Mutation by mutation: a small helical binder for an ABM domain-containing protein

The target is an ABM domain-containing protein from Didymodactylos carnosus.

Target sequence: MNSVVLPLVVDVYAKPDKIEHVKQVLFDLIEPARKSEGCMKYRLYENVVDAAHFTIVTQWASEDAYEDHLQSDCVKKATELLKDDFSKPADVKKYKHVHLDRGSNKKTKNSSTFCIIL

Starting binder sequence: GLSEEFVEEMLAELRALVEARDVEGFRKFKYGVMFFLSLLEEVGYPDILREFLEQQIEQGNELAAEMLKLVNGMNPIDTPEDAEEWRRRLQ

Nothing here is measured in a lab: the structures are computed, and each mutation's effect is judged from how well a structure prediction model rates the resulting interface.

The first step makes three mutations in the starting binder: F29Y and Y31F in helix 2, and D78L in a loop. Together they are expected to reduce affinity, so the starting binder remains the working design. F29Y adds a hydroxyl to a ring, Y31F removes one, and D78L trades a negative charge for a greasy side chain. Neither version has a reliably modelled placement on the target, so no contacts can be read and the result stays unexplained.

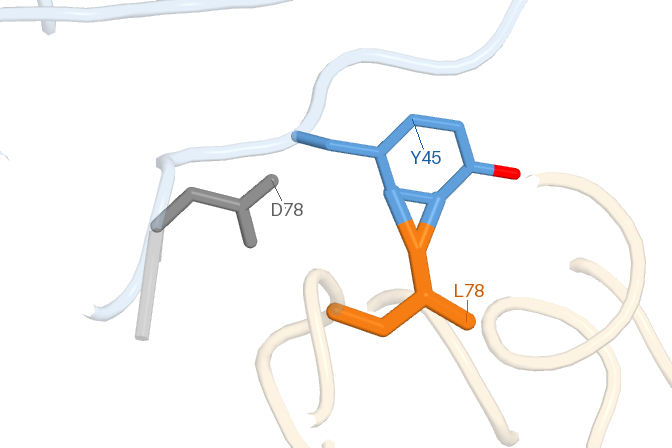
D78L in close-up, with the old side chain gray, the new one orange and target residue Y45 blue; the old binder is laid onto the new pose. The close-ups each come from a single predicted structure, whose polar contacts are dashed; the text follows the consensus of the predictions, so the two can differ.

The next step combines M34L and E41N in helix 2 with N75Y in the loop after helix 4. This set too is expected to reduce affinity, and the working design is unchanged. M34L keeps a greasy side chain, E41N removes a negative charge, and N75Y swaps a small polar group for a large aromatic one. The binder's placement is still uncertain before and after, so the cause can't be assigned.

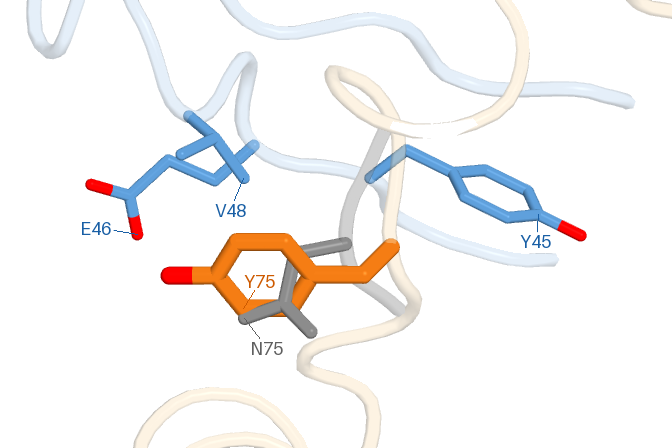
N75Y in close-up, with target residues Y45, E46 and V48.

Now two loop mutations are tried, D22S and P76D. The pair is predicted to reduce affinity and is not kept. One mutation removes a negative charge and the other adds one, while P76D also gives up proline's rigid ring. Without a dependable pose, the model can't say which of these matters.

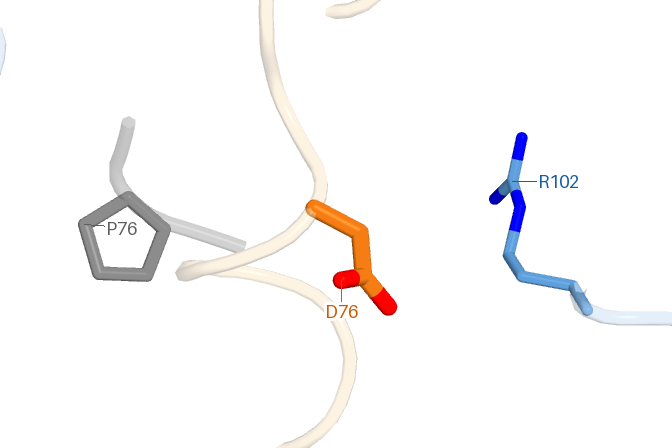
P76D in close-up, with target residue R102; the old binder is laid onto the new pose.

The following step pairs R27Y, in helix 2, with P76Y, in the loop. Affinity is again expected to fall, and the starting binder stays in place. R27Y replaces a positive charge with an aromatic ring, and P76Y puts a larger ring where proline was. Once more there are no trustworthy contacts to compare.

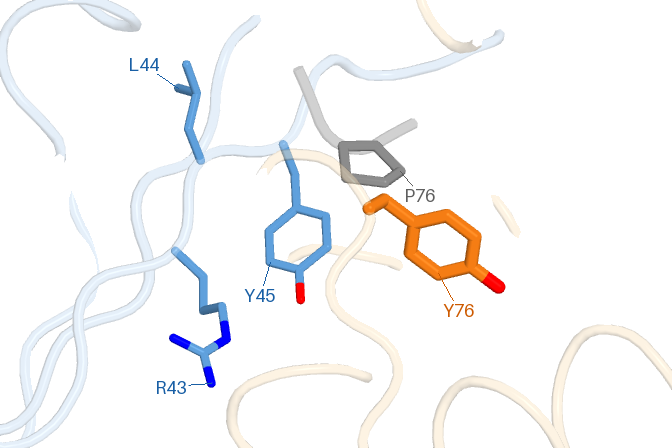
P76Y in close-up, with target residues R43, L44 and Y45.

Next come N75R, in the same loop, and W86R, in helix 5. Together they are expected to enhance affinity greatly, and they enter the working design. There is now a pose to read. The binder's R75 forms a salt bridge with the target's E46, packs against E46 and V48, and shares a backbone-to-backbone hydrogen bond with E46. R86 hydrogen-bonds to the target's Q24 and packs on F27. A positive side chain beside a negative one is a plausible source of the gain at R75, though the two mutations are not separated.

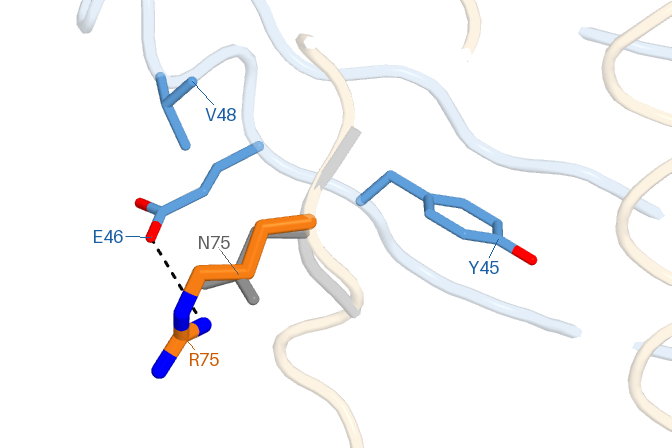
N75R in close-up, with target residues Y45, E46 and V48.

The next step changes F29Y and F36E in helix 2 and P46L in helix 3. The trio is expected to enhance affinity, and it is carried forward. None of the three positions touches the target steadily before or after; Y29 only grazes the target's Y95. The pose shifts instead. The binder's S38 gains hydrogen bonds to K41 and Y45 and packs on Y45, while Y31 loses its packing on K93, G32 its backbone hydrogen bond to Y95, and M74 its packing on T55. The gain may come from this rearrangement, but no single mutation can be credited.

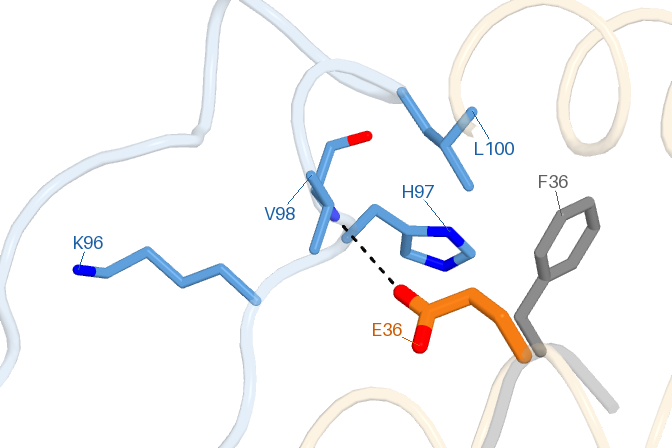
F36E in close-up, with target residues K96, H97, V98 and L100.

Four mutations follow: E9I in helix 1, Y31W in helix 2, D78E in the loop and R86Y in helix 5. They are expected to reduce affinity severely, and the working design stands. Beforehand, Y31 packs on the target's D11 and H53. D78 forms salt bridges with R34 and R43, packs on I30 and R43, and hydrogen-bonds to the backbone of L44. E9 makes no steady contact and R86 merely brushes Q24. Afterwards the model no longer places the binder with confidence. Since D78E keeps its charge, a likelier suspect is Y31W, whose larger ring may not fit, but this is only an inference.

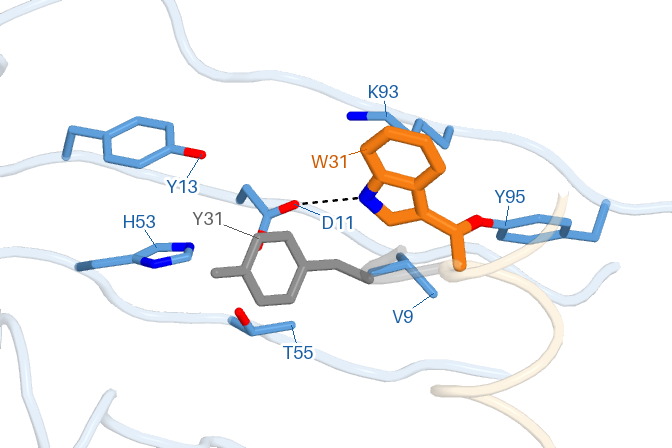
Y31W in close-up, with target residues V9, D11, Y13, H53, T55, K93 and Y95.

Next, M34W and S38Y in helix 2 are joined by T79Y in the loop. The prediction is a large reduction in affinity, and none of the three is kept. In the working design, M34 packs on the target's Y45, T55 and V57, S38 hydrogen-bonds to K41 and Y45 and packs on Y45 and V57, and T79 has only a slight contact with F27. All three replacements are bulky rings, and the reliable pose disappears. Crowding in a tight interface is a reasonable inference.

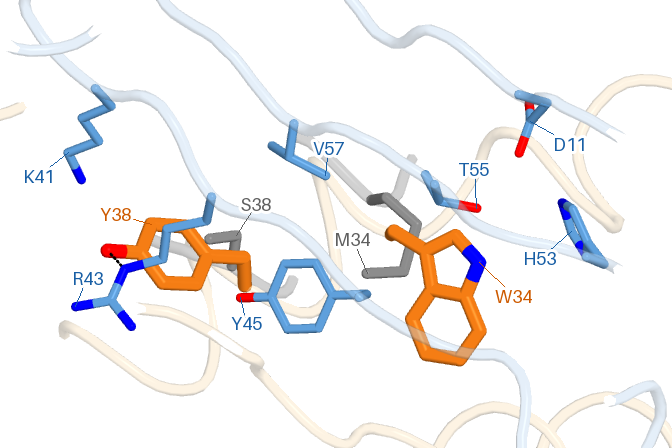
S38Y and M34W in close-up, with target residues D11, K41, R43, Y45, H53, T55 and V57.

The next step places two glutamates near each other: G73E at helix 4 and R75E in the loop. They are expected to reduce affinity strongly, and the working design does not change. G73 starts with a backbone-to-backbone hydrogen bond with the target's V48, and R75 has its salt bridge with E46. With both mutations the confident pose is lost. R75E sets a negative charge where the target is already negative, so repulsion from E46 probably contributes.

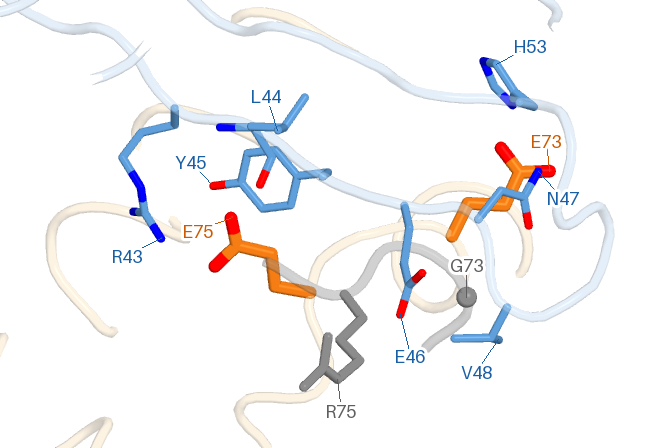
R75E and G73E in close-up, with target residues R43, L44, Y45, E46, N47, V48 and H53; the variant is laid onto the earlier design's pose.

Now L39N, in helix 2, is paired with R50A, in helix 3. The pair is expected to enhance affinity and becomes part of the working design. L39 packs on the target's K41, whereas N39 hydrogen-bonds to it; position 50 has no steady contact either way. A polar side chain may suit the charged lysine better than a greasy one. The pose also shifts: Y31 now packs on V9 and K93, and M34 moves from Y45 and T55 to V9. G73 loses its hydrogen bond with V48.

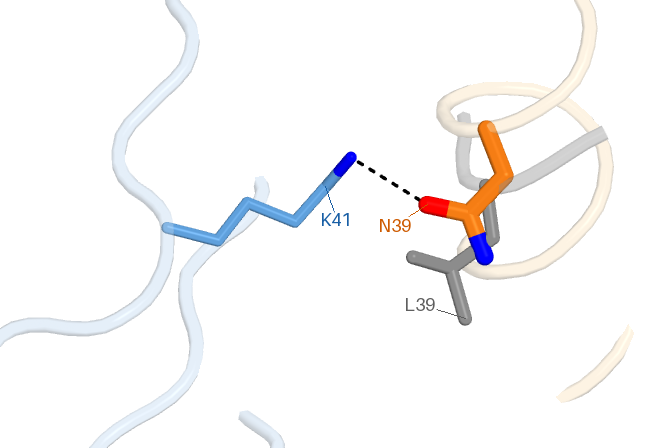
L39N in close-up, with target residue K41.

Helix 2 then takes four mutations at once: Y31F, S38E, E41D and E42H. They are expected to reduce affinity sharply, so the working design is retained. F31 keeps only a faint contact with the target's Y95, losing V9 and K93. E38 gains salt bridges with K41 and R43 and still hydrogen-bonds to Y45. D41, however, loses the hydrogen bond and packing that E41 has with Y45, and H42 loses E42's salt bridges with K41 and R43. One likely cost is the loss of the negative charge at 42, which the new charge at 38 does not make good.

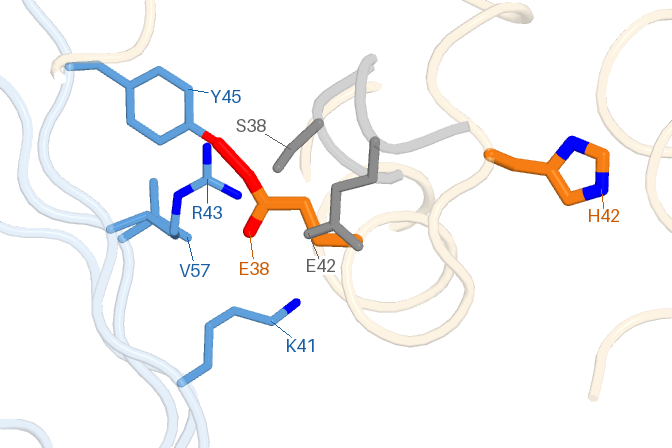
S38E and E42H in close-up, with target residues K41, R43, Y45 and V57; the old binder is laid onto the new pose.

The next step is F35Y, in helix 2, with P76F, in the loop. Affinity is predicted to fall, and both mutations are dropped. F35 packs on the target's P7, K41, V57, Q59 and Y95; Y35 packs only on P7 and gains a hydrogen bond to Q59. F76 keeps P76's packing on Y45 and adds R43. The pose shifts too, with Y31 and M34 both leaving V9. The narrower packing at 35 may outweigh the new hydrogen bond.

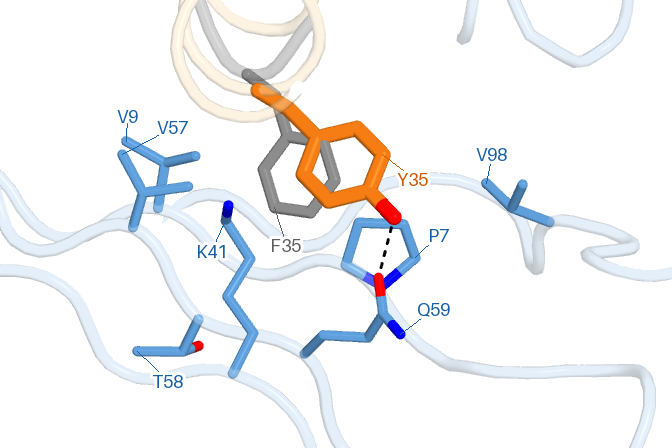
F35Y in close-up, with target residues P7, V9, K41, V57, T58, Q59 and V98; the old binder is laid onto the new pose.

Three mutations come next: Y29M and E36D in helix 2, and R75T in the loop. They are expected to leave affinity about where it was, and the working design is kept. Positions 29 and 36 have no steady contact, beyond M29 grazing the target's N105. T75 loses the salt bridge with E46 and the packing on V48, but keeps its packing on E46 and the backbone-to-backbone hydrogen bond. The salt bridge may therefore be helpful rather than essential, unless the other mutations offset its loss.

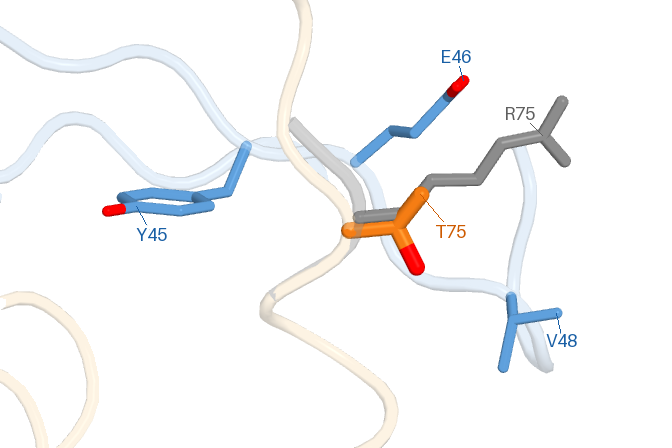
R75T in close-up, with target residues Y45, E46 and V48.

The following step makes three positions greasier: F35L and E42L in helix 2, and R75V in the loop. A severe reduction in affinity is expected, and the working design holds. L35 keeps P7 and V57 and makes a backbone hydrogen bond to the target's K41, but its packing on K41, Q59 and Y95 is gone. L42 still packs on R43 without any salt bridge. V75 keeps the backbone hydrogen bond with E46 and the packing on V48, but not the salt bridge. Uncharged leucine cannot pair with K41 and R43 as glutamate does, which probably accounts for part of the loss.

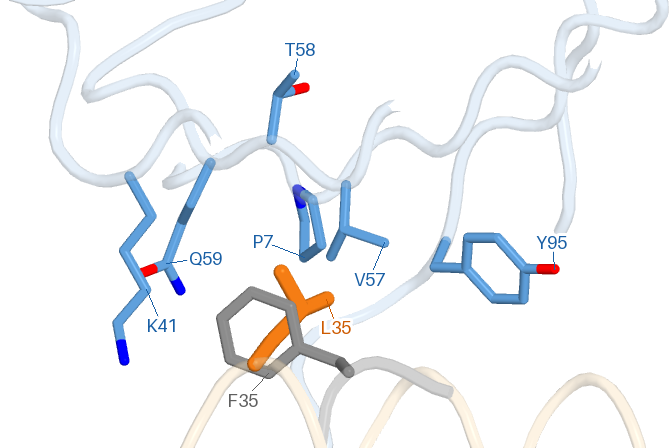
F35L in close-up, with target residues P7, K41, V57, T58, Q59 and Y95.

Next are Y45K and E54R in helix 3, D78F in the loop and R89L in helix 5. As a set they are expected to enhance affinity, and all four join the working design. The binder's own positions 45, 54 and 89 have no steady contact with the target, and F78 only skims F27 and R43, just as D78 does in this pose. The one recorded gain lies elsewhere, a salt bridge between the binder's E41 and the target's R43. The contacts do not show which mutation, if any, brings it about.

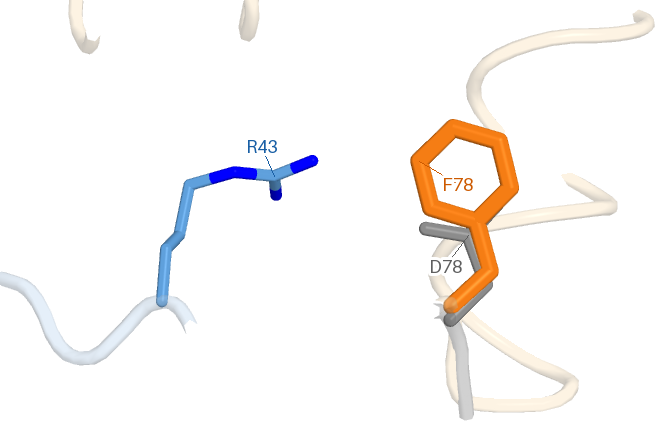
D78F in close-up, with target residue R43.

Two charged positions are tested next, E36D in helix 2 and R86E in helix 5. The pair is expected to reduce affinity and is left out. E36 lightly touches the target's H97, and D36 lightly touches V98 instead. R86 lies near R43, an unfavorable pairing of like charges, yet E86 makes no steady contact at all. Simple charge reasoning would favor R86E, so the contacts leave this result unexplained.

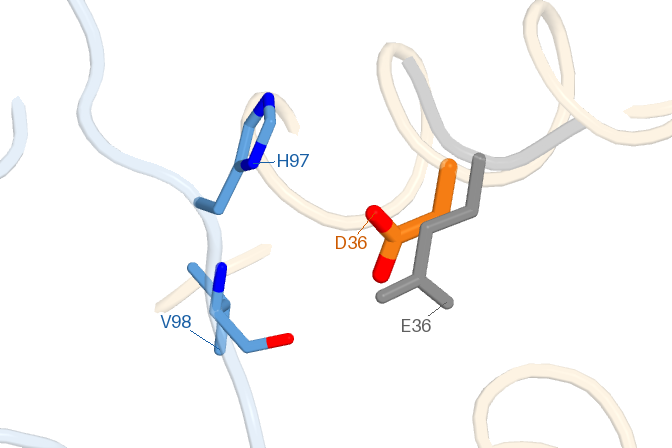
E36D in close-up, with target residues H97 and V98.

The next combination is Y31S and S38K in helix 2 with R75V in the loop. It is expected to reduce affinity greatly, and the working design stays as it is. Y31 packs on the target's V9, K93 and Y95, S38 hydrogen-bonds to K41 and Y45, and R75 pairs with E46. With all three changed, no dependable pose remains. Serine is too small to replace the packing of a tyrosine ring, which is one likely weakness among several.

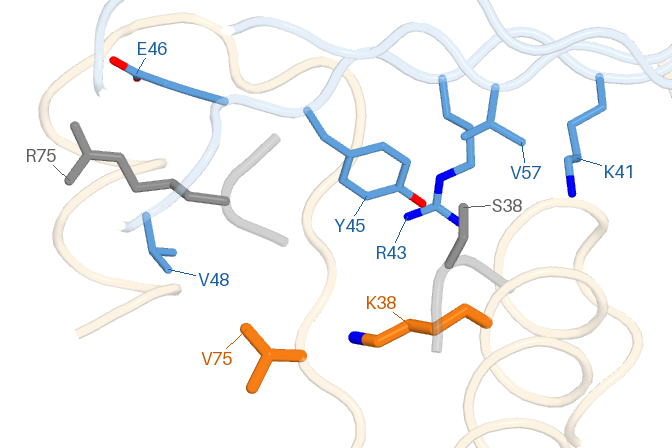
S38K and R75V in close-up, with target residues K41, R43, Y45, E46, V48 and V57.

Now N72T, at helix 4, is combined with R75A, in the loop. The two are expected to reduce affinity, and neither is adopted. N72 has a backbone-to-backbone hydrogen bond with the target's V48 and packs on V48 and V49, while T72 only just reaches V48. A75 keeps its backbone hydrogen bond with E46 but loses the packing and the salt bridge. G73 picks up a hydrogen bond with V48, and M34 loses V9. The thinner contact along this edge probably matters, though the two positions are not separated.

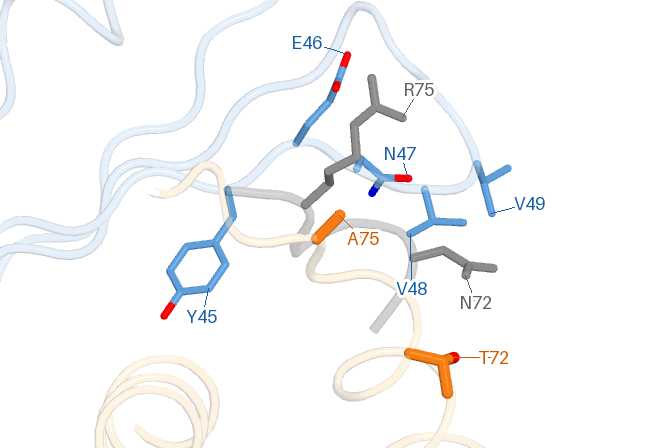
R75A and N72T in close-up, with target residues Y45, E46, N47, V48 and V49.

The last step changes two positions in helix 2, K28P and E42N. They are expected to reduce affinity drastically, and the working design is final as it stands. K28 has no steady contact with the target, while E42 holds salt bridges with K41 and R43. Afterwards the confident pose is gone. Proline tends to disrupt helices, so K28P may do as much harm here as the lost charge at 42.

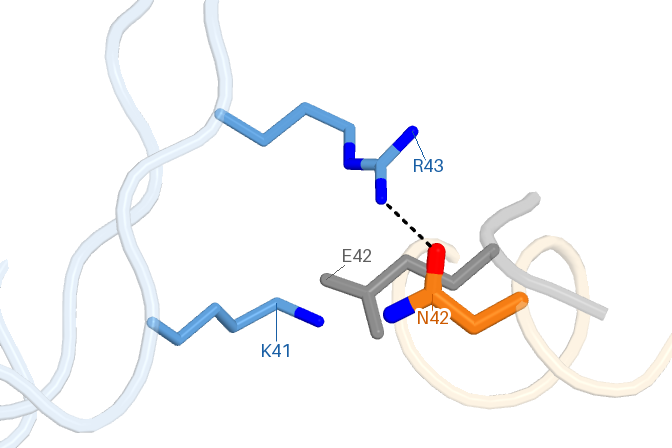
E42N in close-up, with target residues K41 and R43.

The best design overall is therefore the one completed by Y45K, E54R, D78F and R89L, and it is expected to bind far more strongly than the starting binder.

Final binder sequence: GLSEEFVEEMLAELRALVEARDVEGFRKYKYGVMFELSNLEEVGKLDILAEFLRQQIEQGNELAAEMLKLVNGMRPIFTPEDAEERRRLLQ

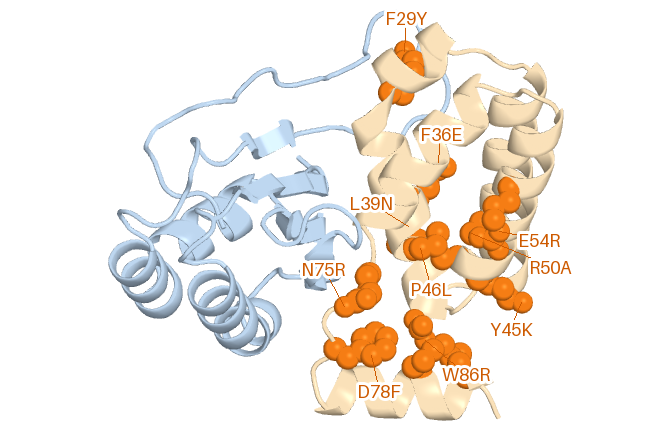
The whole final complex, with the target pale blue, the binder pale orange, and the side chains that differ from the start shown as orange spheres.

What does this target want from a binder? The predictions favor a helix 2 that presents a mixed face, with the loop after helix 4 lying along the target's strand residues 44 to 48. Most mutations were tried in groups, so these lessons are tendencies, not proofs.

On helix 2, positions 31 and 35 call for aromatic side chains. Y31 packs on V9, K93 and Y95, and every set that replaces it with F, W or S is predicted to do worse. F35 covers P7, K41, V57, Q59, Y95 and H97, and neither Y nor L matches that coverage. M34 packs on V9, and the sets carrying L or W there also fall short.

Beside these lies a positive patch, K41 and R43, with Y45 next to it. It favors negative or small polar partners. E42 looks especially valuable, since H, L and N all appear in sets with large predicted losses. E41 is worth keeping too, as neither N nor D helps. Position 38 seems to want something as small as serine, because Y, E and K all come with large losses. N39 suits K41 through a hydrogen bond.

Along the loop, backbone hydrogen bonds do much of the work: N72 with V48, R75 with E46, and I77 with L44. I77 also packs into a largely greasy spot formed by K23, F27, L44, E46 and F54. At 75, arginine can pair with E46 and threonine may serve about as well, but glutamate is best avoided there. P76 packs on Y45, and D, Y and F all come in sets that do worse. D82 adds salt bridges with R34 and R43.

Finally, the predictions favor caution with bulky rings in the middle of helix 2, with proline inside that helix, and with lost negative charge facing K41 and R43. Positions without steady contact, such as 45, 54 and 89, tolerate change in at least one favorable set, but the contacts do not say why that set helps.